Nanobody substitutions against a DUF2622 domain-containing protein

The target was a DUF2622 domain-containing protein from the Parcubacteria group.

Target sequence: MKSYTVRIELQNSVLGDYEPLHAAMESAGFRKFIISDQGIKYKLPNGEYNISGNFDRATILSLSKNAVTTTNKNAEILVTESSGRTWANLKVIK

Starting nanobody, numbered sequentially along the chain: QVQLVESGGGLVQAGGTLKLSCAASGSISSIYSLAWYRQAPGKQRELVASIPSDGDTRYADSVKGRFTISKDNAENTLYLRMNSLKPEDTAVYYCKALRVLRSTVYDYWGQGTQVTVSS

A model of the two together, with the target as the first chain:
């Protein structure tokens, strides 16, 4: 079980271009939130995604690339395999 | 290869119910996630509901509480039960599958089924 943080920045985009990206990422099992050890969900910053699973970095990159194709935009994509995450000032969600 | 065939669309009055089906065939053992999308005339295709590999179903806000996604693994069929239909639900509804094989991701789309909700 590995955890990943993915940062995606669409190039030459307006805000509405991110809607299809968010939908495609969510459909692929990515979430725009992280869950604390106490089970509390926190919303990630825009362009940040969370996924956990028994996948390697190459597979997570491939899923992200596929999601980006739904936007018809080029994107910068960074996949980070996380050994831990900590944060400040993220909003709690239900 | 994966083939997806939607059915169950049609004309229905507002407040009505429809159940869409998506039959999957071919190389289905490596399907990672399944989803319903829709596209109304002049609008972008939008996610309606999905079942990712972790089984945690997701719904668009506009359909929460009215639509239910489910699957039957024995029949390799994805369903979308649509209750309390509104004219704004009028769209072509598409089934989508993501297939993961090693590090490569493939997506597959059905041909779509028309849902028309009259006022």
């Amino acid at each position: 079980m590995k955890s990943y943080t993915v940062r995606i920045e669409l190039q030459n985009s307006v805000l509405g271009d991110y809607e299809p990206l968010h939908a495609a990422m969510e459909s692929a099992g990515f979430r725009k939130f992280i869950i604390s050890d106490q089970g509390i969900k926190y919303k990630l910053p825009n362009g940040e995604y969370n996924i956990s699973g028994n996948f390697d970095r190459a597979t997570i990159l491939s899923l992200s690339k596929n999601a980006v194709t739904t936007t018809n935009k080029n994107a910068e994509i960074l996949v980070t395999e996380s050994s831990g995450r900590t944060w400040a000032n993220l909003k709690v969600i239900k | 290869q994966v083939q997806l065939v939607e059915s169950g669309g049609g004309l229905v009055q507002a407040g009505g119910t429809l159940k869409l089906s998506c039959a999957a065939s071919g190389s289905i053992s490596s399907i990672y996630s399944l989803a319903w999308y829709r596209q109304a005339p002049g609008k972008q295709r939008e996610l309606v509901a999905s079942i990712p590999s972790d089984g945690d179903t997701r719904y668009a806000d506009s359909v929460k509480g009215r639509f239910t996604i489910s699957k039957d693994n024995a029949e390799n069929t994805l369903y979308l039960r649509m209750n309390s239909l509104k004219p704004e639900d009028t769209a072509v509804y598409y089934c989508k599958a993501l297939r993961v094989l090693r590090s490569t991701v493939y997506d597959y789309w059905g041909q779509g089924t028309q849902v028309t909700v009259s006022s």

All structures and changes in binding described here were predicted by computation, and none was checked by measurement.

Step 1. The V105T variant was predicted to bind less strongly than the starting design. In the binder's CDR3, V105 had packed against the target's helical residues S62, L63 and N66, whereas the variant had no reliable pose. Threonine resembles valine but trades a methyl for a hydroxyl, so this patch probably preferred a nonpolar partner.

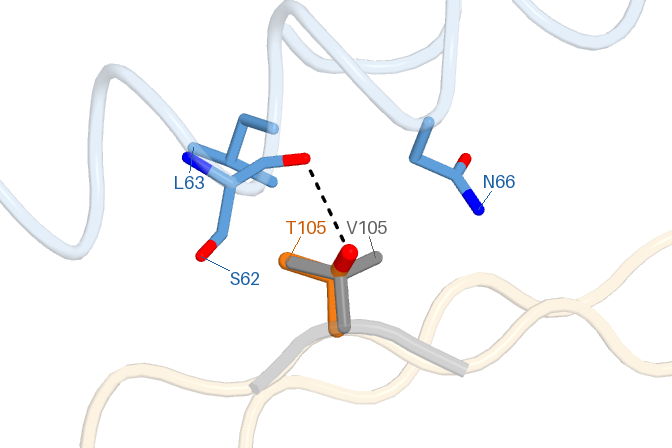
V105T beside target S62, L63 and N66, with the old side chain gray, the new one orange and target residues blue. Here and below, any dashes link polar atoms that lie close in one sampled model; the description keeps to bonds found in a majority of the models.

Step 2. For the binder carrying K96D, modelled association was disfavored relative to the starting design. K96 in CDR3 had only grazed target N66 and T70, yet with aspartate the complex could not be placed with confidence. Such faint contacts did not explain the loss, though the charge reversal may have contributed.

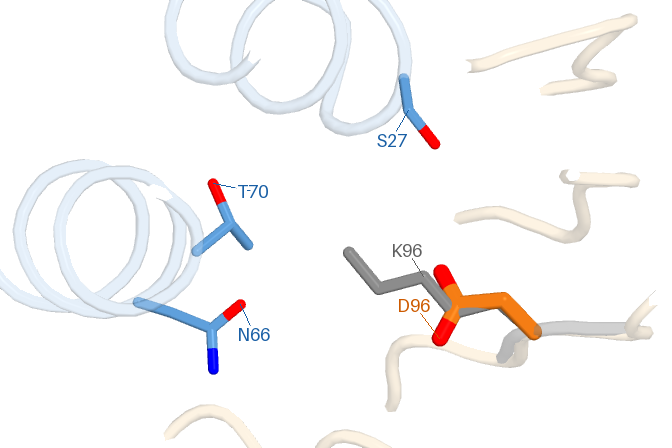
K96D overlaid on the earlier pose, near target S27, N66 and T70.

Step 3. The Y32G variant's predicted affinity decreased. Y32 in CDR1 had hydrogen-bonded to the backbone of target A28 and packed against A28, F55 and L63. Glycine left the binding mode uncertain, presumably because it offered neither a ring to cover that hydrophobic patch nor a hydroxyl.

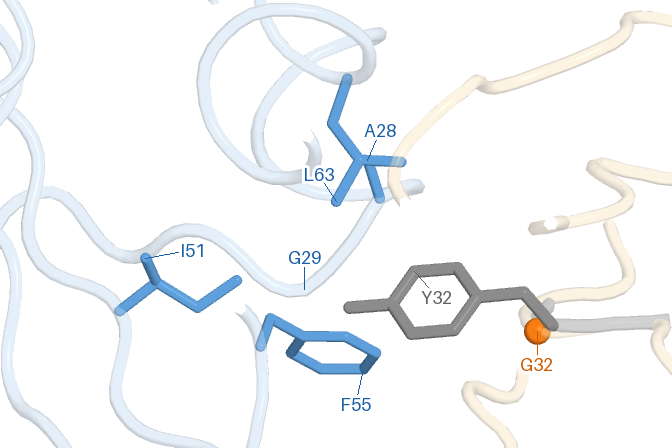
Y32G overlaid on the earlier pose, with target A28, G29, I51, F55 and L63.

Step 4. The D107N variant appeared, by prediction, to bind more strongly than the starting design. The CDR3 aspartate had scarcely reached target N66, while asparagine hydrogen-bonded to it. A neutral amide, able to both donate and accept, probably suited N66 better than a carboxylate. This variant became the current lead.

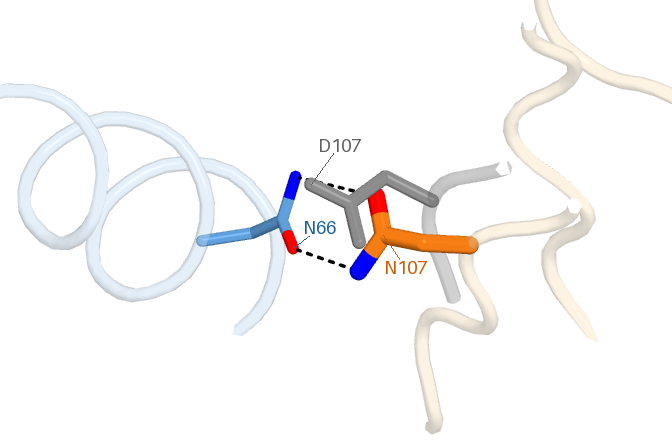
D107N next to target N66.

Step 5. With S50I, computed association was strongly disfavored relative to the current lead. The small CDR2 serine had rested against target S27, and isoleucine yielded no dependable pose. There was probably too little room for a larger side chain against this helix.

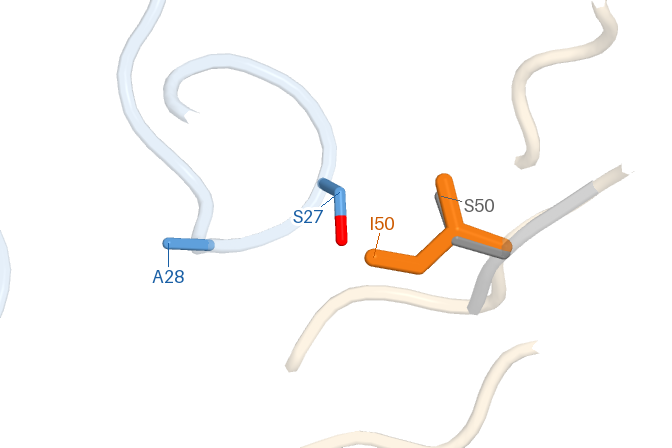
S50I overlaid on the earlier pose, facing target S27 and A28.

Step 6. The L98V variant's expected affinity fell below that of the current lead. L98 in CDR3 had packed against target A28, but valine lost that contact and merely brushed N66. Branching directly at the beta carbon likely kept it from reaching A28 as leucine had.

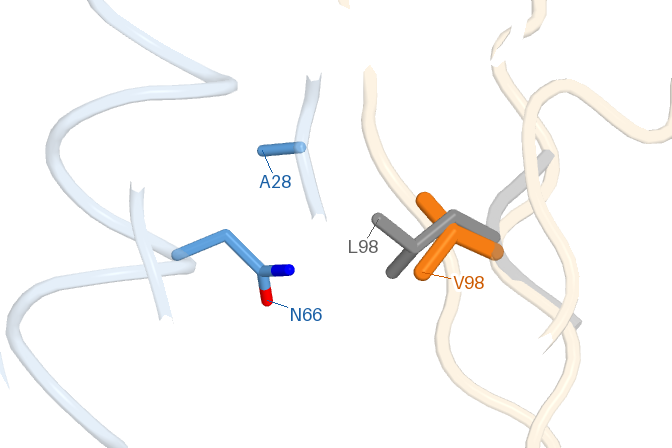
L98V with target A28 and N66.

Step 7. In the model, the N107R variant seemed to bind far less strongly than the current lead. The binder's N107 had hydrogen-bonded to target N66, and no trustworthy complex emerged with arginine. A long, positive side chain was probably ill suited to a spot where a short amide had sufficed.

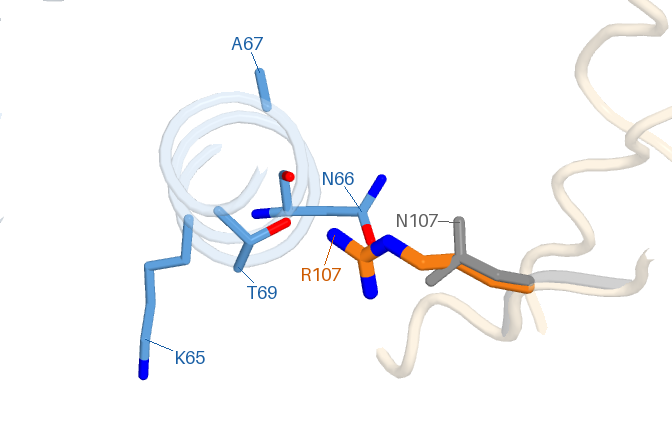
N107R overlaid on the earlier pose, near target K65, N66, A67 and T69.

Step 8. For the binder carrying L98I, predicted association was heavily disfavored relative to the current lead. Leucine had packed on target A28, while its isomer gave no well-defined pose. Since isoleucine and valine are both beta-branched, shape seemed to matter here beyond hydrophobicity alone.

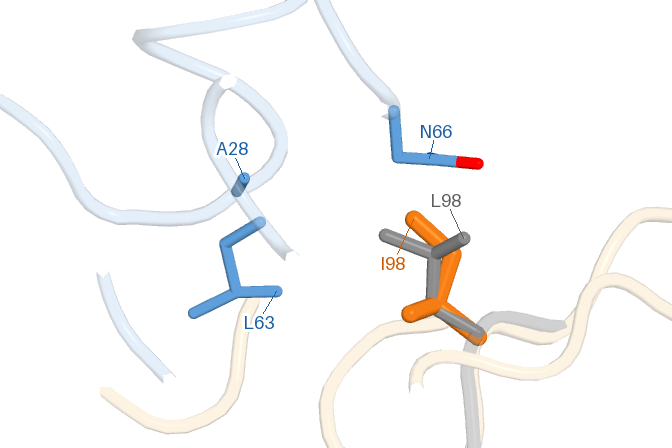
L98I overlaid on the earlier pose, with target A28, L63 and N66.

Step 9. The P52I variant's computed affinity increased. In CDR2, isoleucine packed on target G29, as proline had. Elsewhere, binder V100 gained packing on target F55, and binder R102 a backbone hydrogen bond to target T59. Binder D54 lost its salt bridge to target R31, and binder S103 its packing on T59. The benefit may have come from this resettling of the loops. The current lead now carried P52I/D107N.

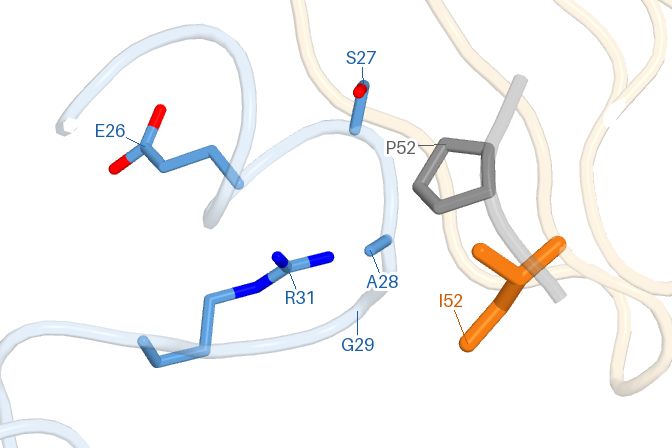
P52I beside target E26, S27, A28, G29 and R31.

Step 10. The S50Q variant was predicted to bind much less strongly than the current lead. Serine had sat against target S27, whereas glutamine left the pose unresolved. With both a polar and a nonpolar replacement faring poorly, size was the likelier problem.

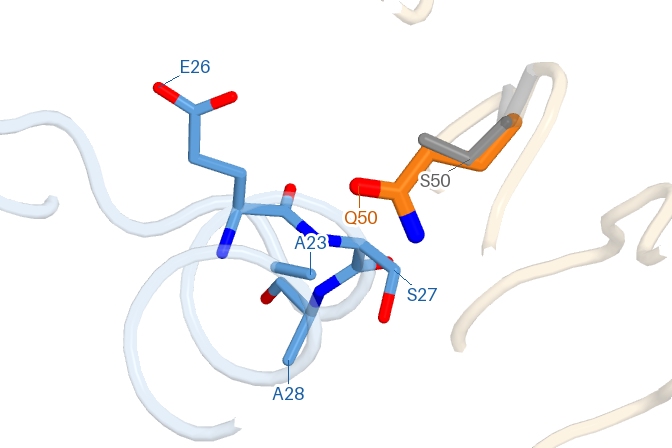
S50Q overlaid on the earlier pose, near target A23, E26, S27 and A28.

Step 11. For the binder carrying R58Y, modelled association was favored over the current lead. R58 in CDR2 had pressed against target R31, bringing two positive charges together, while tyrosine packed on target E26 instead. Binder T57 gained a backbone hydrogen bond to R31 and binder L98 packed on target A28 again, though binder R102 lost its bond to target T59. Relieved repulsion and ring packing plausibly both helped. The current lead became P52I/R58Y/D107N.

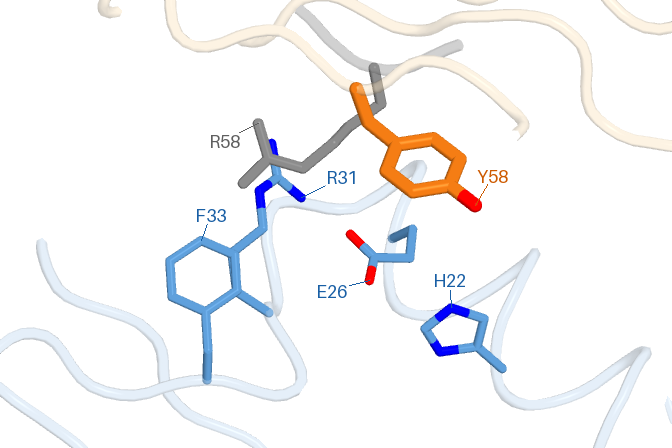
R58Y among target H22, E26, R31 and F33.

Step 12. The T57D variant's predicted affinity was maintained. T57 in CDR2 had hydrogen-bonded to target R31 through the backbone, whereas aspartate made only marginal contact. The added negative charge formed no salt bridge, though distant attraction may have offset the lost bond. The current lead kept threonine.

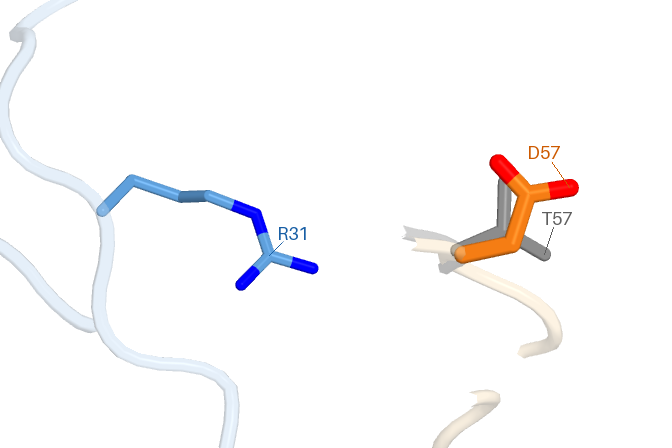
T57D next to target R31.

Step 13. The I52W variant seemed, computationally, to bind far less strongly than the current lead. Isoleucine had packed on target G29, but tryptophan produced no credible pose. The indole was probably too bulky for a space that had accommodated proline and isoleucine.

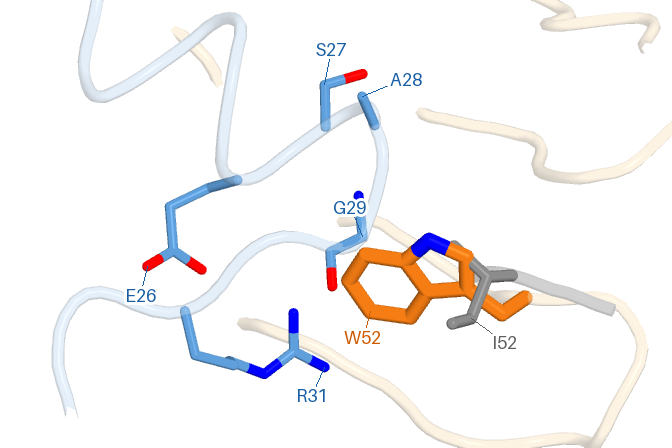
I52W with target E26, S27, A28, G29 and R31.

Step 14. With S103G, expected association was on par with the current lead. S103 in CDR3 had packed on target A58, hydrogen-bonded to T59 and made a backbone hydrogen bond to S62. Glycine kept only the last of these, and binder T57 also lost its bond to target R31. The serine side chain apparently contributed little overall, but the substitution was not carried forward.

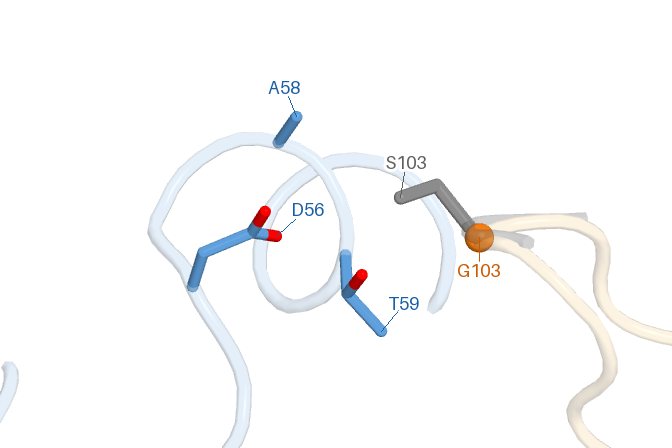
S103G near target D56, A58 and T59.

Step 15. The S50N variant's modelled affinity dropped sharply relative to the current lead. Asparagine still packed on target S27 and even hydrogen-bonded to its backbone, while binder T57 lost its bond to target R31. These contacts did not account for so large a decline. As with isoleucine and glutamine, the extra volume may have strained a close fit.

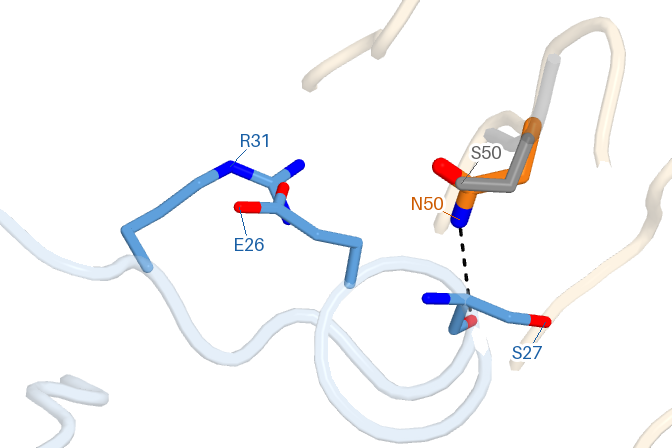
S50N beside target E26, S27 and R31.

Step 16. The Y58F variant was predicted to bind about as strongly as the current lead. Phenylalanine packed on target E26 just as tyrosine had, suggesting that the hydroxyl was dispensable and a neutral ring was enough. Tyrosine was retained.

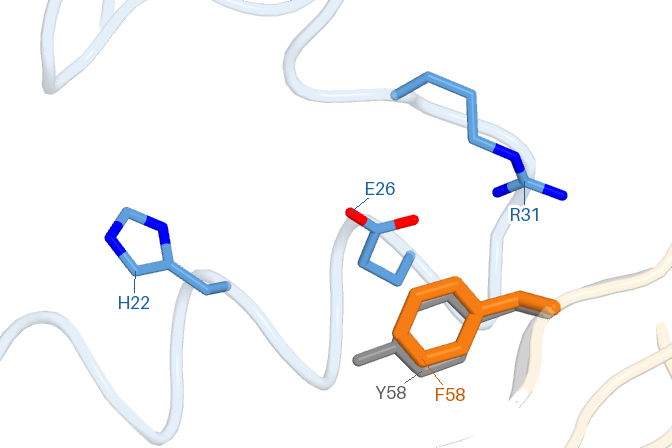
Y58F with target H22, E26 and R31.

The best design overall was P52I/R58Y/D107N. It had a confidently modelled interface and was predicted to bind far better than the starting nanobody.

Final sequence: QVQLVESGGGLVQAGGTLKLSCAASGSISSIYSLAWYRQAPGKQRELVASIISDGDTYYADSVKGRFTISKDNAENTLYLRMNSLKPEDTAVYYCKALRVLRSTVYNYWGQGTQVTVSS

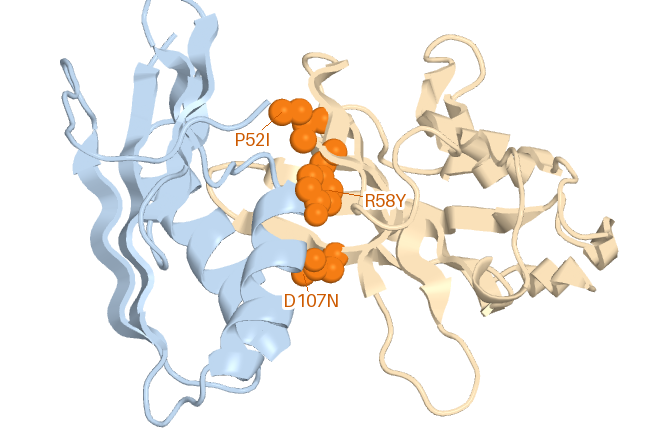
The final complex, with the target pale blue, the binder pale orange and side chains that differ from the start as orange spheres.

The predictions favored a binder that fitted closely over the target's A23–G29 stretch and its neighboring A58–N66 helix. Nonpolar packing came from binder Y32 on target A28, F55 and L63, from leucine at binder position 98 on A28, and from valine at 105 on S62, L63 and N66. Around target S27 and G29, the models preferred a small serine at binder position 50 and a medium aliphatic side chain, isoleucine, at 52. They also favored a neutral aromatic ring at 58 against target E26 and a short amide at 107 for target N66.

Other final contacts were never varied: binder S33 and Y37 hydrogen-bonded to target S27, binder L47 packed on target A23 and S27, binder V100 packed on target F55, and binder D56 formed a salt bridge with target R31. Binder positions 57 and 103 each tolerated the substitution tried.

On the binder, the predictions argued against removing the ring at 32, enlarging 50, tryptophan at 52, an acid at 96, beta-branching at 98, a hydroxyl at 105, arginine at 107, and a positive charge at 58 beside target R31.